Mutating a minibinder against a Nitrospira AMIN domain-containing protein

The target is an AMIN domain-containing protein from unclassified Nitrospira.

Target sequence, possibly one domain of the protein: MHIRITCRRLLLFGLTALLLCTLGMAPHPSSEVHLWELLSAPSSPDQPQITRQPWVIRAQKIRLHQTILDMLRDPKLPVPSGIILDLTSDTSHEMVIDSKTPGALSTTIIQGHAQKVADSDIILVIKDRSIAGTIRMDTRVFRIQSTGDNEHLLVEINPEKLPPD

Starting binder sequence: MARRRPVRFDVRSVRNHRDDEALFQLIALVGGNDAETIIRNVRALFMGRARIELSDDERTLTVKTRNSTYVFEAEEA

Here is the predicted structure of the unmutated complex.
């Protein structure tokens, strides 16, 4: 009698442990990982010259998340999944990294695309604490450039207003 | 076997350059990758507005932008 009860409890515990293992291994929502924060600025009295050009649709200061940038820059670290690029207050995309390679001059080159945008192209050049890059999504084009003082500018460009060749 | 050898290009000449930052980024992009990858990355940097030419022997890479011409040569192995 004791043995039969013990065997039934053991089977129930084994089944429960298996279900808990599968639940623990099941996909769950991961925290979004943002490469930068869009900074709110009520006005920009000392805007760089690039923001005054006729092809500039918008320009916004960004703050890089340096821990995420360090992970992208380090050739020994795997690239985390789920990196979000915030392009406007209403527009964000997950970057899919197609390659991470060393560049000359101690840079790291990230090339990729946006997960849900079939016609997209992303190129980021990382050096130290700075980043430069171009993000093209269908007809929209964004540039990231350093403005000095460890600050960066995210600029949307109207390519139809660029000077002809 | 479709193995592509990495190529490292070094700058040979720059004409009409006005932006040391753009030159710096371009130099970063042309090293350490296969030629197809280098061309794709350079095209992305200039938003498809650069004319990129690789010589038949794949040893000279020329990038012409509106205001500049950059010429790179493959380093000897």
């Amino acid at each position: 009698m004791h043995i039969r009860i013990t065997c039934r409890r053991l089977l129930l515990f084994g089944l429960t442990a298996l279900l808990l293992c599968t639940l623990g291994m099941a996909p769950h929502p991961s925290s979004e990982v943002h490469l930068w924060e869009l900074l709110s600025a009520p006005s920009s009295p000392d805007q760089p010259q690039i923001t005054r050009q006729p092809w500039v649709i918008r320009a916004q200061k960004i703050r890089l998340h340096q821990t995420i940038l360090d992970m992208l820059r380090d050739p020994k670290l795997p690239v985390p999944s789920g990196i979000i690029l915030d392009l406007t207050s209403d527009t964000s995309h997950e970057m899919v990294i197609d390659s991470k390679t060393p560049g000359a001059l101690s840079t790291t080159i990230i090339q990729g695309h946006a997960q849900k945008v079939a016609d997209s192209d992303i190129i980021l050049v990382i050096k130290d604490r700075s980043i430069a890059g171009t993000i093209r999504m269908d007809t929209r084009v964004f540039r990231i450039q350093s403005t000095g003082d460890n600050e960066h500018l995210l600029v949307e460009i109207n390519p139809e207003k660029l000077p002809p060749d | 076997m479709a193995r592509r050898r990495p190529v490292r290009f070094d700058v040979r000449s720059v004409r009409n350059h006005r932006d040391d930052e753009a030159l710096f980024q371009l130099i970063a992009l042309v090293g350490g990758n296969d030629a197809e990858t280098i061309i794709r990355n350079v095209r992305a940097l200039f938003m498809g507005r650069a004319r990129i030419e690789l010589s038949d022997d794949e040893r000279t890479l020329t990038v012409k932008t509106r205001n500049s011409t950059y010429v790179f040569e493959a380093e000897e192995a």

Every structure and outcome here is a computed view of the interface, not a laboratory measurement.

Trial 1. What happens to predicted binding when the starting binder is mutated from I to T at position 39? Result: It likely goes down sharply. Binder I39, in helix 2, has no stable target contact, yet the variant cannot be placed reliably on the target. Contacts do not explain this; perhaps a smaller, polar side chain weakens the binder's own fold. The starting design remains the current lead.

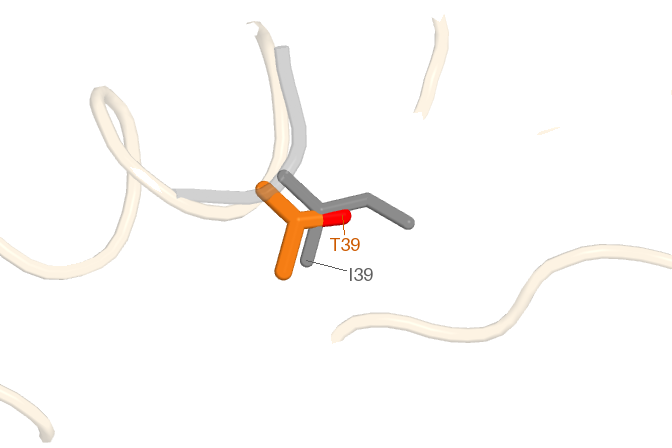
I to T at binder position 39 is overlaid on the earlier pose, with the old side chain gray and the new orange; target residues, blue in other close-ups, are too distant to appear. Dashes in these pictures mark polar contacts in a single prediction; the discussion ignores those that don't recur across predictions.

Trial 2. Does Q to M at position 25, with N to S at position 67, reduce the binder's predicted affinity? Result: No, modelled affinity seems to increase. In helix 1, binder Q25 rests against target A132 alone, while M25 also reaches V125 and G133, a nonpolar patch that plausibly suits methionine. Loop residue S67 newly grazes the target's tail, and binder D19 gains a salt bridge to target R143. Neither mutation can be credited alone, and both enter the current lead.

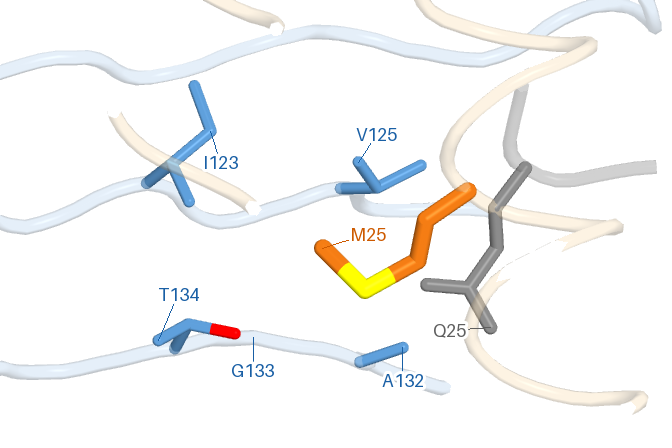
Q to M at binder position 25 is shown with target V125, A132 and G133.

Trial 3. Is A to K at position 28, with R to Q at position 40, expected to favour or disfavour binding? Result: It strongly disfavours predicted binding, and both mutations are dropped. In the current lead, A28 sits against target T107 and shares a backbone hydrogen bond with A104, while binder R40 bonds to target S99 and Q111. The variant has no dependable pose. Lysine may be too long where the backbones meet, though the change at 40 could also matter.

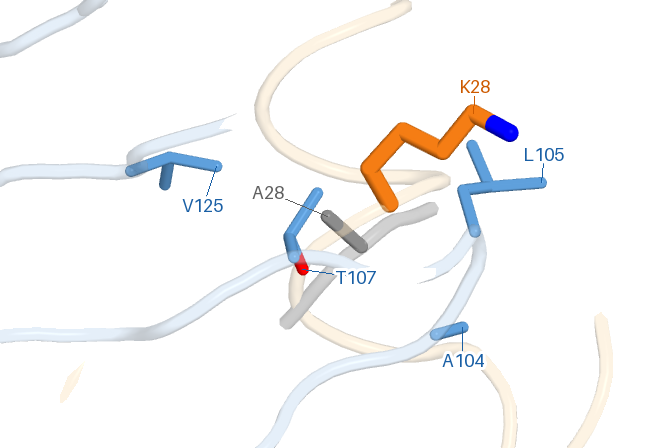
A to K at binder position 28 is overlaid on the earlier pose, near target A104, L105 and T107.

Trial 4. Is the variant with R to E at both positions 18 and 66 predicted to bind worse than the current lead? Result: Yes, far worse, so it is discarded. Both loop arginines brush target D165, and binder R66 also brushes target E160; neither glutamate holds a contact. Repulsion from these acidic residues is a reasonable inference.

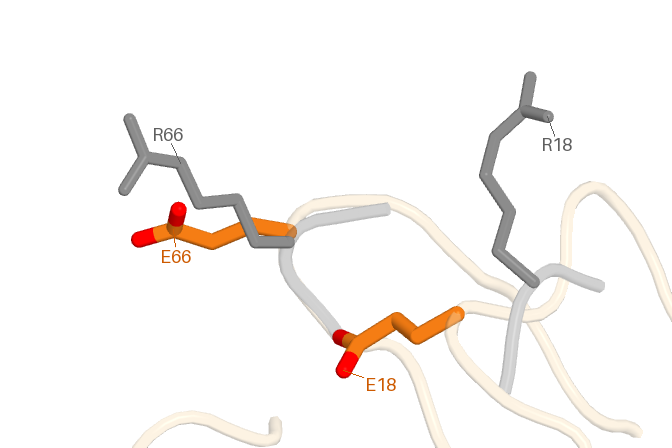
R to E at binder positions 18 and 66 is shown with the old binder overlaid on the new pose.

Trial 5. Which is predicted to bind more tightly, the current lead or a variant with N to D at position 41 and A to M at position 44? Result: The current lead, by a wide margin. Both helix 2 positions still touch target I123, and M44 adds target D121, but the binder shifts and loses hydrogen bonds to the backbone of target P102 and A104. Charge beside a nonpolar residue, extra bulk, or both may be responsible.

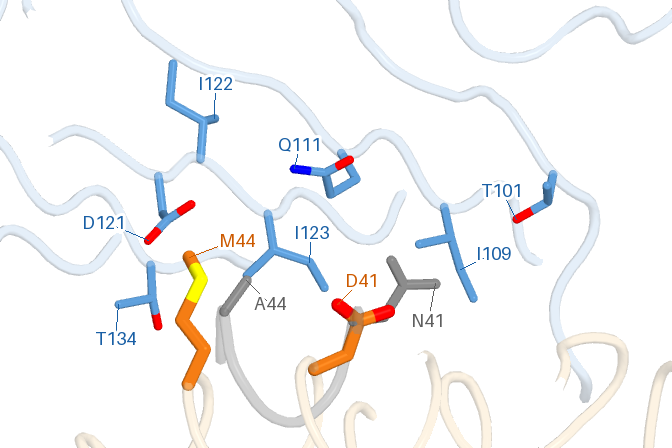
N to D at binder position 41 and A to M at position 44 are shown with target Q111, D121 and I123.

Trial 6. What happens to predicted binding with F to H at position 24 and M to V at position 25? Result: It likely falls steeply, and neither mutation is kept. Binder F24 lies against target L105, V125 and K127, and binder M25 covers the neighbouring patch. No reliable pose emerges for the variant. A more polar ring and a shorter, branched side chain probably cover this surface poorly.

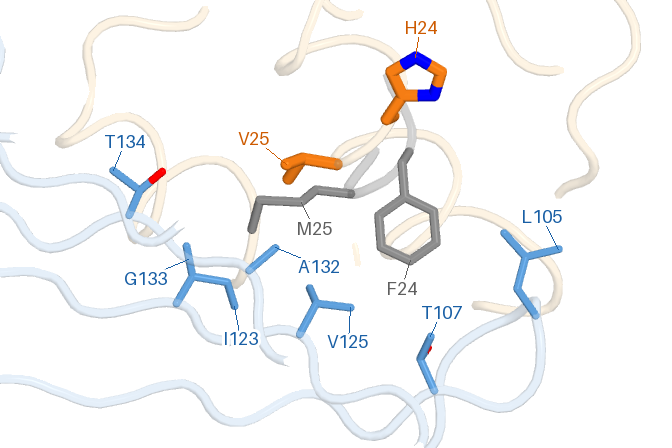
F to H at binder position 24 and M to V at position 25 are overlaid on the earlier pose, near target L105, V125 and A132.

Trial 7. Does G to N at position 31 favour or disfavour predicted binding? Result: It heavily disfavours it, so glycine stays. Binder G31, in a loop, forms a backbone hydrogen bond with target A104, whereas N31 merely leans on that residue. The turn may need glycine's small size and flexibility.

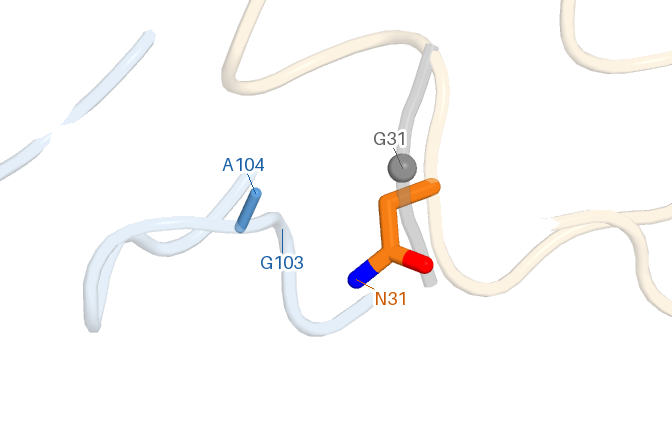
G to N at binder position 31 is shown with target G103 and A104.

Trial 8. Is the variant with N to R at position 41 expected to bind worse than the current lead? Result: Yes, much worse, and it is set aside. Arginine keeps the contact with target I123, adds I109 and bonds to T101. However, the binder moves and its D19 loses the salt bridge to target R143. The long side chain seems to fit only at the expense of contacts elsewhere.

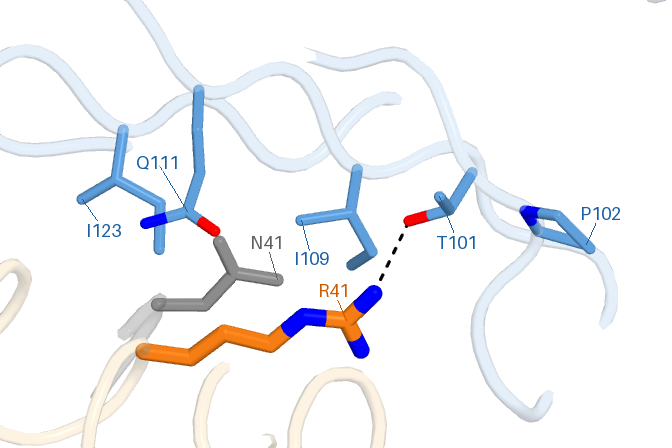
N to R at binder position 41 is shown with target T101, I109 and I123.

Trial 9. Which has tighter predicted binding, the current lead or a variant with R to Y at position 18? Result: The variant, which becomes the current lead. Binder R18 only skims target D165, while Y18 settles against target P163, and binder R66 gains contact with target P164. Aromatic rings often pair well with proline, which may outweigh the loss of binder G31's backbone bond.

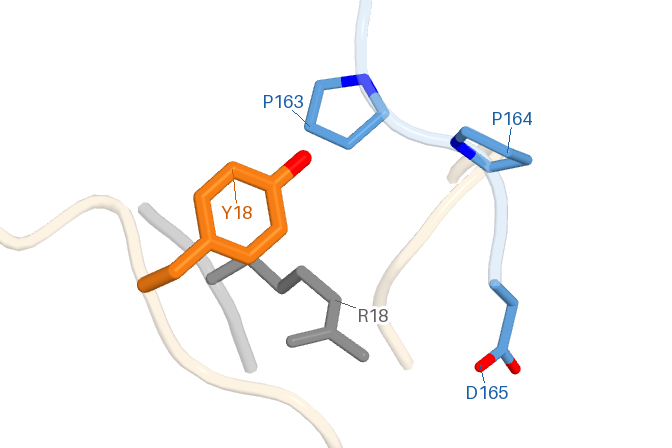
R to Y at binder position 18 is shown with target P163, P164 and D165.

Trial 10. Does N to L at position 16, with R to F at position 40, reduce predicted affinity? Result: Yes, it seems to decrease greatly, and the pair is dropped. Binder N16 hydrogen-bonds to target D165, and binder R40 bonds to target S99 while touching Q111. The variant's placement is uncertain. Neither new side chain can make those bonds, which may explain the loss.

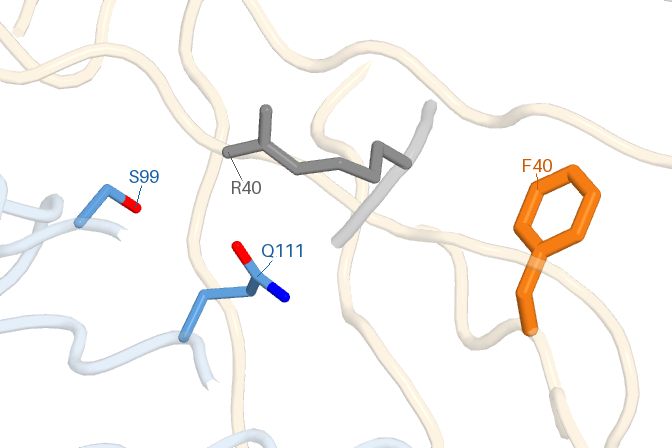
R to F at binder position 40 is overlaid on the earlier pose, near target S99 and Q111.

Trial 11. What happens to modelled binding with R to S at position 49? Result: It likely goes down, so arginine stays. Binder R49 reaches from a loop to lie against target P159 and form a salt bridge with E160. Serine does neither, suggesting that length and positive charge are useful here.

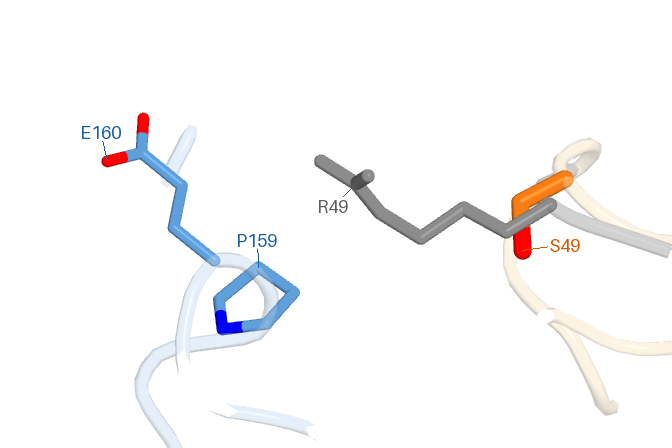
R to S at binder position 49 is shown with target P159 and E160.

Trial 12. Does F to W at position 24, with R to I at position 66, lower predicted affinity? Result: Yes, it seems to decrease, and neither mutation is kept. Binder F24 touches target L105, T107, V125, K127 and A132, of which W24 retains only V125. Binder I66 still meets target P164 but lacks R66's hydrogen bonds to target E160 and D165. An oversized ring, the lost bonds, or both could be the cause.

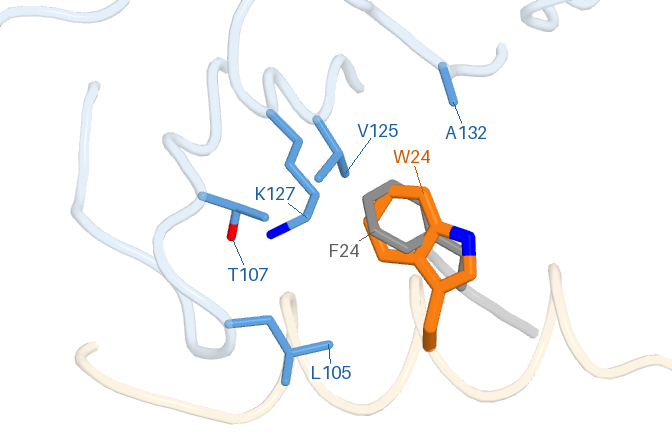
F to W at binder position 24 is shown with target L105, V125 and K127.

Trial 13. Is A to Y at position 44 expected to favour or disfavour binding? Result: It strongly disfavours predicted binding, so alanine stays. Binder A44 touches target I123, and tyrosine adds Q111 and D121. Meanwhile, binder R49 and R66 lose their links to target E160. Bulk on helix 2 may disturb the loops' grip elsewhere.

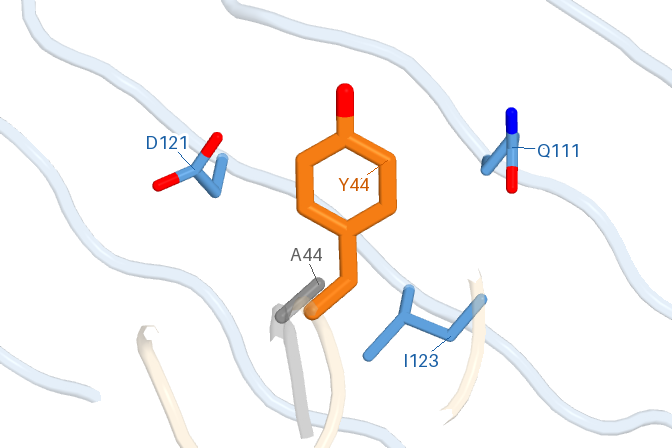
A to Y at binder position 44 is shown with target Q111, D121 and I123.

Trial 14. Is the variant with L to N at position 45 and S to E at position 67 predicted to bind worse than the current lead? Result: Yes, far worse, and it is discarded. Binder L45 bonds through its backbone to target T134, while N45 bonds to both T134 and R143, but binder D19 loses its salt bridge to that arginine. Binder E67 gives up serine's light touch on the target's tail. Competition for R143 or repulsion from target D165 could contribute.

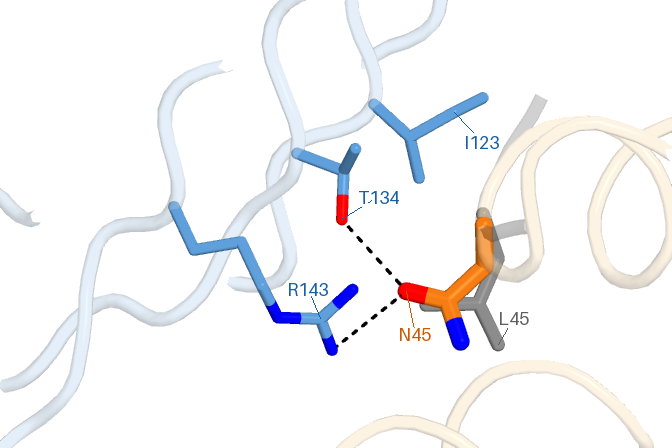
L to N at binder position 45 is shown with target I123, T134 and R143.

Trial 15. Which is modelled to bind more tightly, the current lead or a variant with E to R at position 21 and L to H at position 29? Result: The current lead, by far. In helix 1, E21 meets target A132 and Q145, and L29 nestles among target I109, I123 and V125. The variant finds no convincing pose. Histidine probably suits that hydrophobic cluster poorly, although the charge reversal may share the blame.

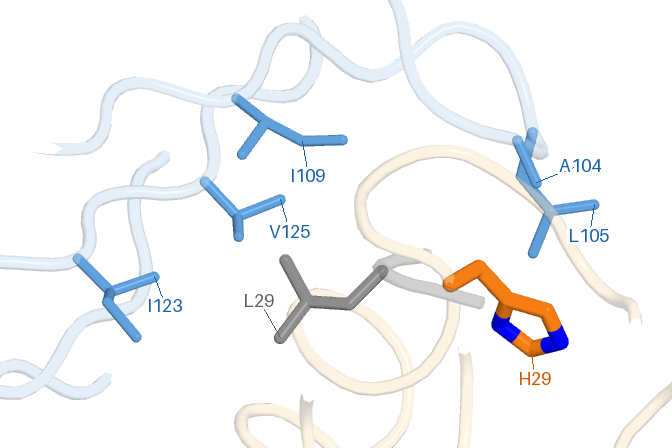
L to H at binder position 29 is shown with target I109, I123 and V125.

Trial 16. What happens to predicted binding with Y to R at position 18 and R to P at position 49? Result: It likely goes down, leaving the current lead unchanged. Binder position 18 lets go of target P163, and position 49 trades target P159 and E160 for a faint touch on D165. New bonds from the binder's backbone to target R136 apparently do not compensate, in line with trials 9 and 11.

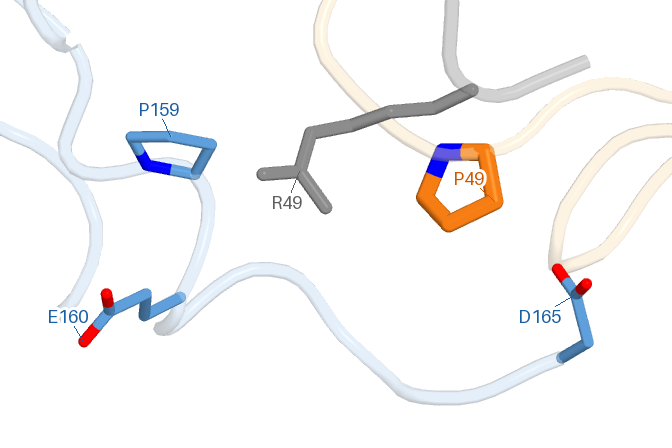
R to P at binder position 49 is shown with target P159, E160 and D165.

Trial 17. Does A to I at position 35, with M to I at position 47, reduce predicted affinity? Result: No, it seems to increase, and both mutations join the current lead. Binder M47 touches target V141 and I157, whereas I47 sits among target R136, V141 and P159. Binder R66 and S67 gain backbone bonds to target D165. Position 35 has no lasting contact either way. Isoleucine may fit better at 47, but an effect of I35 on the fold cannot be excluded.

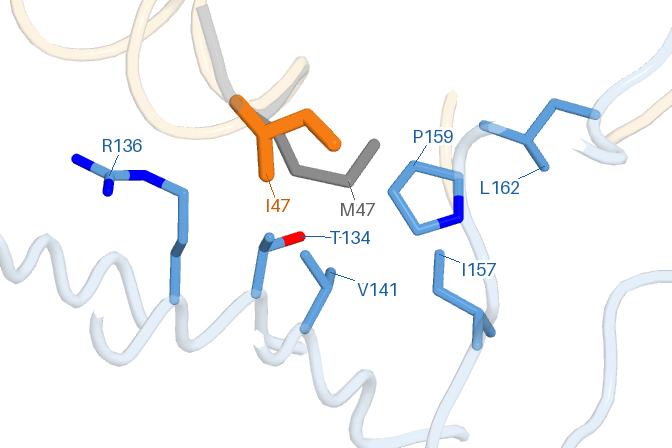
M to I at binder position 47 is shown with target R136, V141, I157 and P159.

Trial 18. Does A to S at position 28, with N to E at position 33, favour or disfavour predicted binding? Result: It disfavours it, and both mutations are dropped. Binder S28 keeps alanine's contacts and adds a hydrogen bond to target T107. Binder E33 still bonds to target T101 but no longer to the backbone of P102, perhaps because glutamate lacks asparagine's donor group. Binder R66 and S67 also lose bonds to target D165. The two mutations' effects cannot be separated.

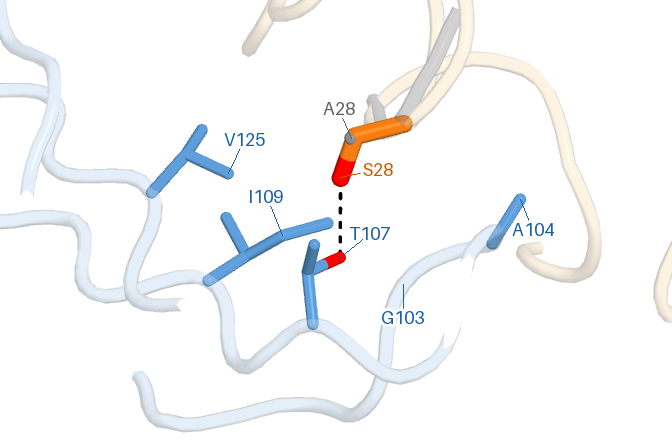
A to S at binder position 28 is shown with target A104, T107 and I109.

The best design overall comes from trial 17 and is predicted to bind far better than the start. It carries R to Y at position 18, Q to M at 25, A to I at 35, M to I at 47 and N to S at 67.

Final binder sequence: MARRRPVRFDVRSVRNHYDDEALFMLIALVGGNDIETIIRNVRALFIGRARIELSDDERTLTVKTRSSTYVFEAEEA

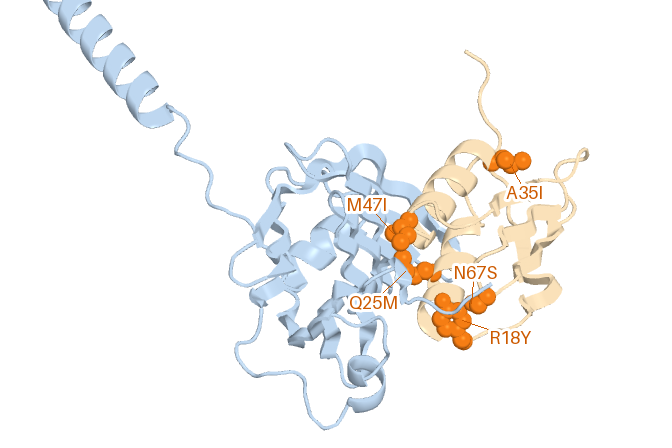
The final complex is shown with the target pale blue, the binder pale orange and side chains that differ from the start as orange spheres.

What does this target want from a binder? The predictions favour a nonpolar face on helix 1, with F24, M25 and L29 covering target L105, I109, I123, V125 and A132, and a small A28 where the backbones meet. They favour glycine at 31 and asparagine at 33 in the following loop, and compact N41 and A44 on helix 2 against target I123.

In the other loops, they favour an aromatic Y18 on target P163, a hydrophobic I47 by target V141, and salt bridges from binder D19 to target R143 and binder R49 to target E160. Binder R66 and S67 hold target D165 through their backbones. Several of these preferences rest on paired mutations and remain tentative.

The predictions argue against acidic residues facing the target's acidic tail, polar replacements on the nonpolar face or at binder I39, and bulky side chains at 41 or 44, where new local contacts come with losses across the interface.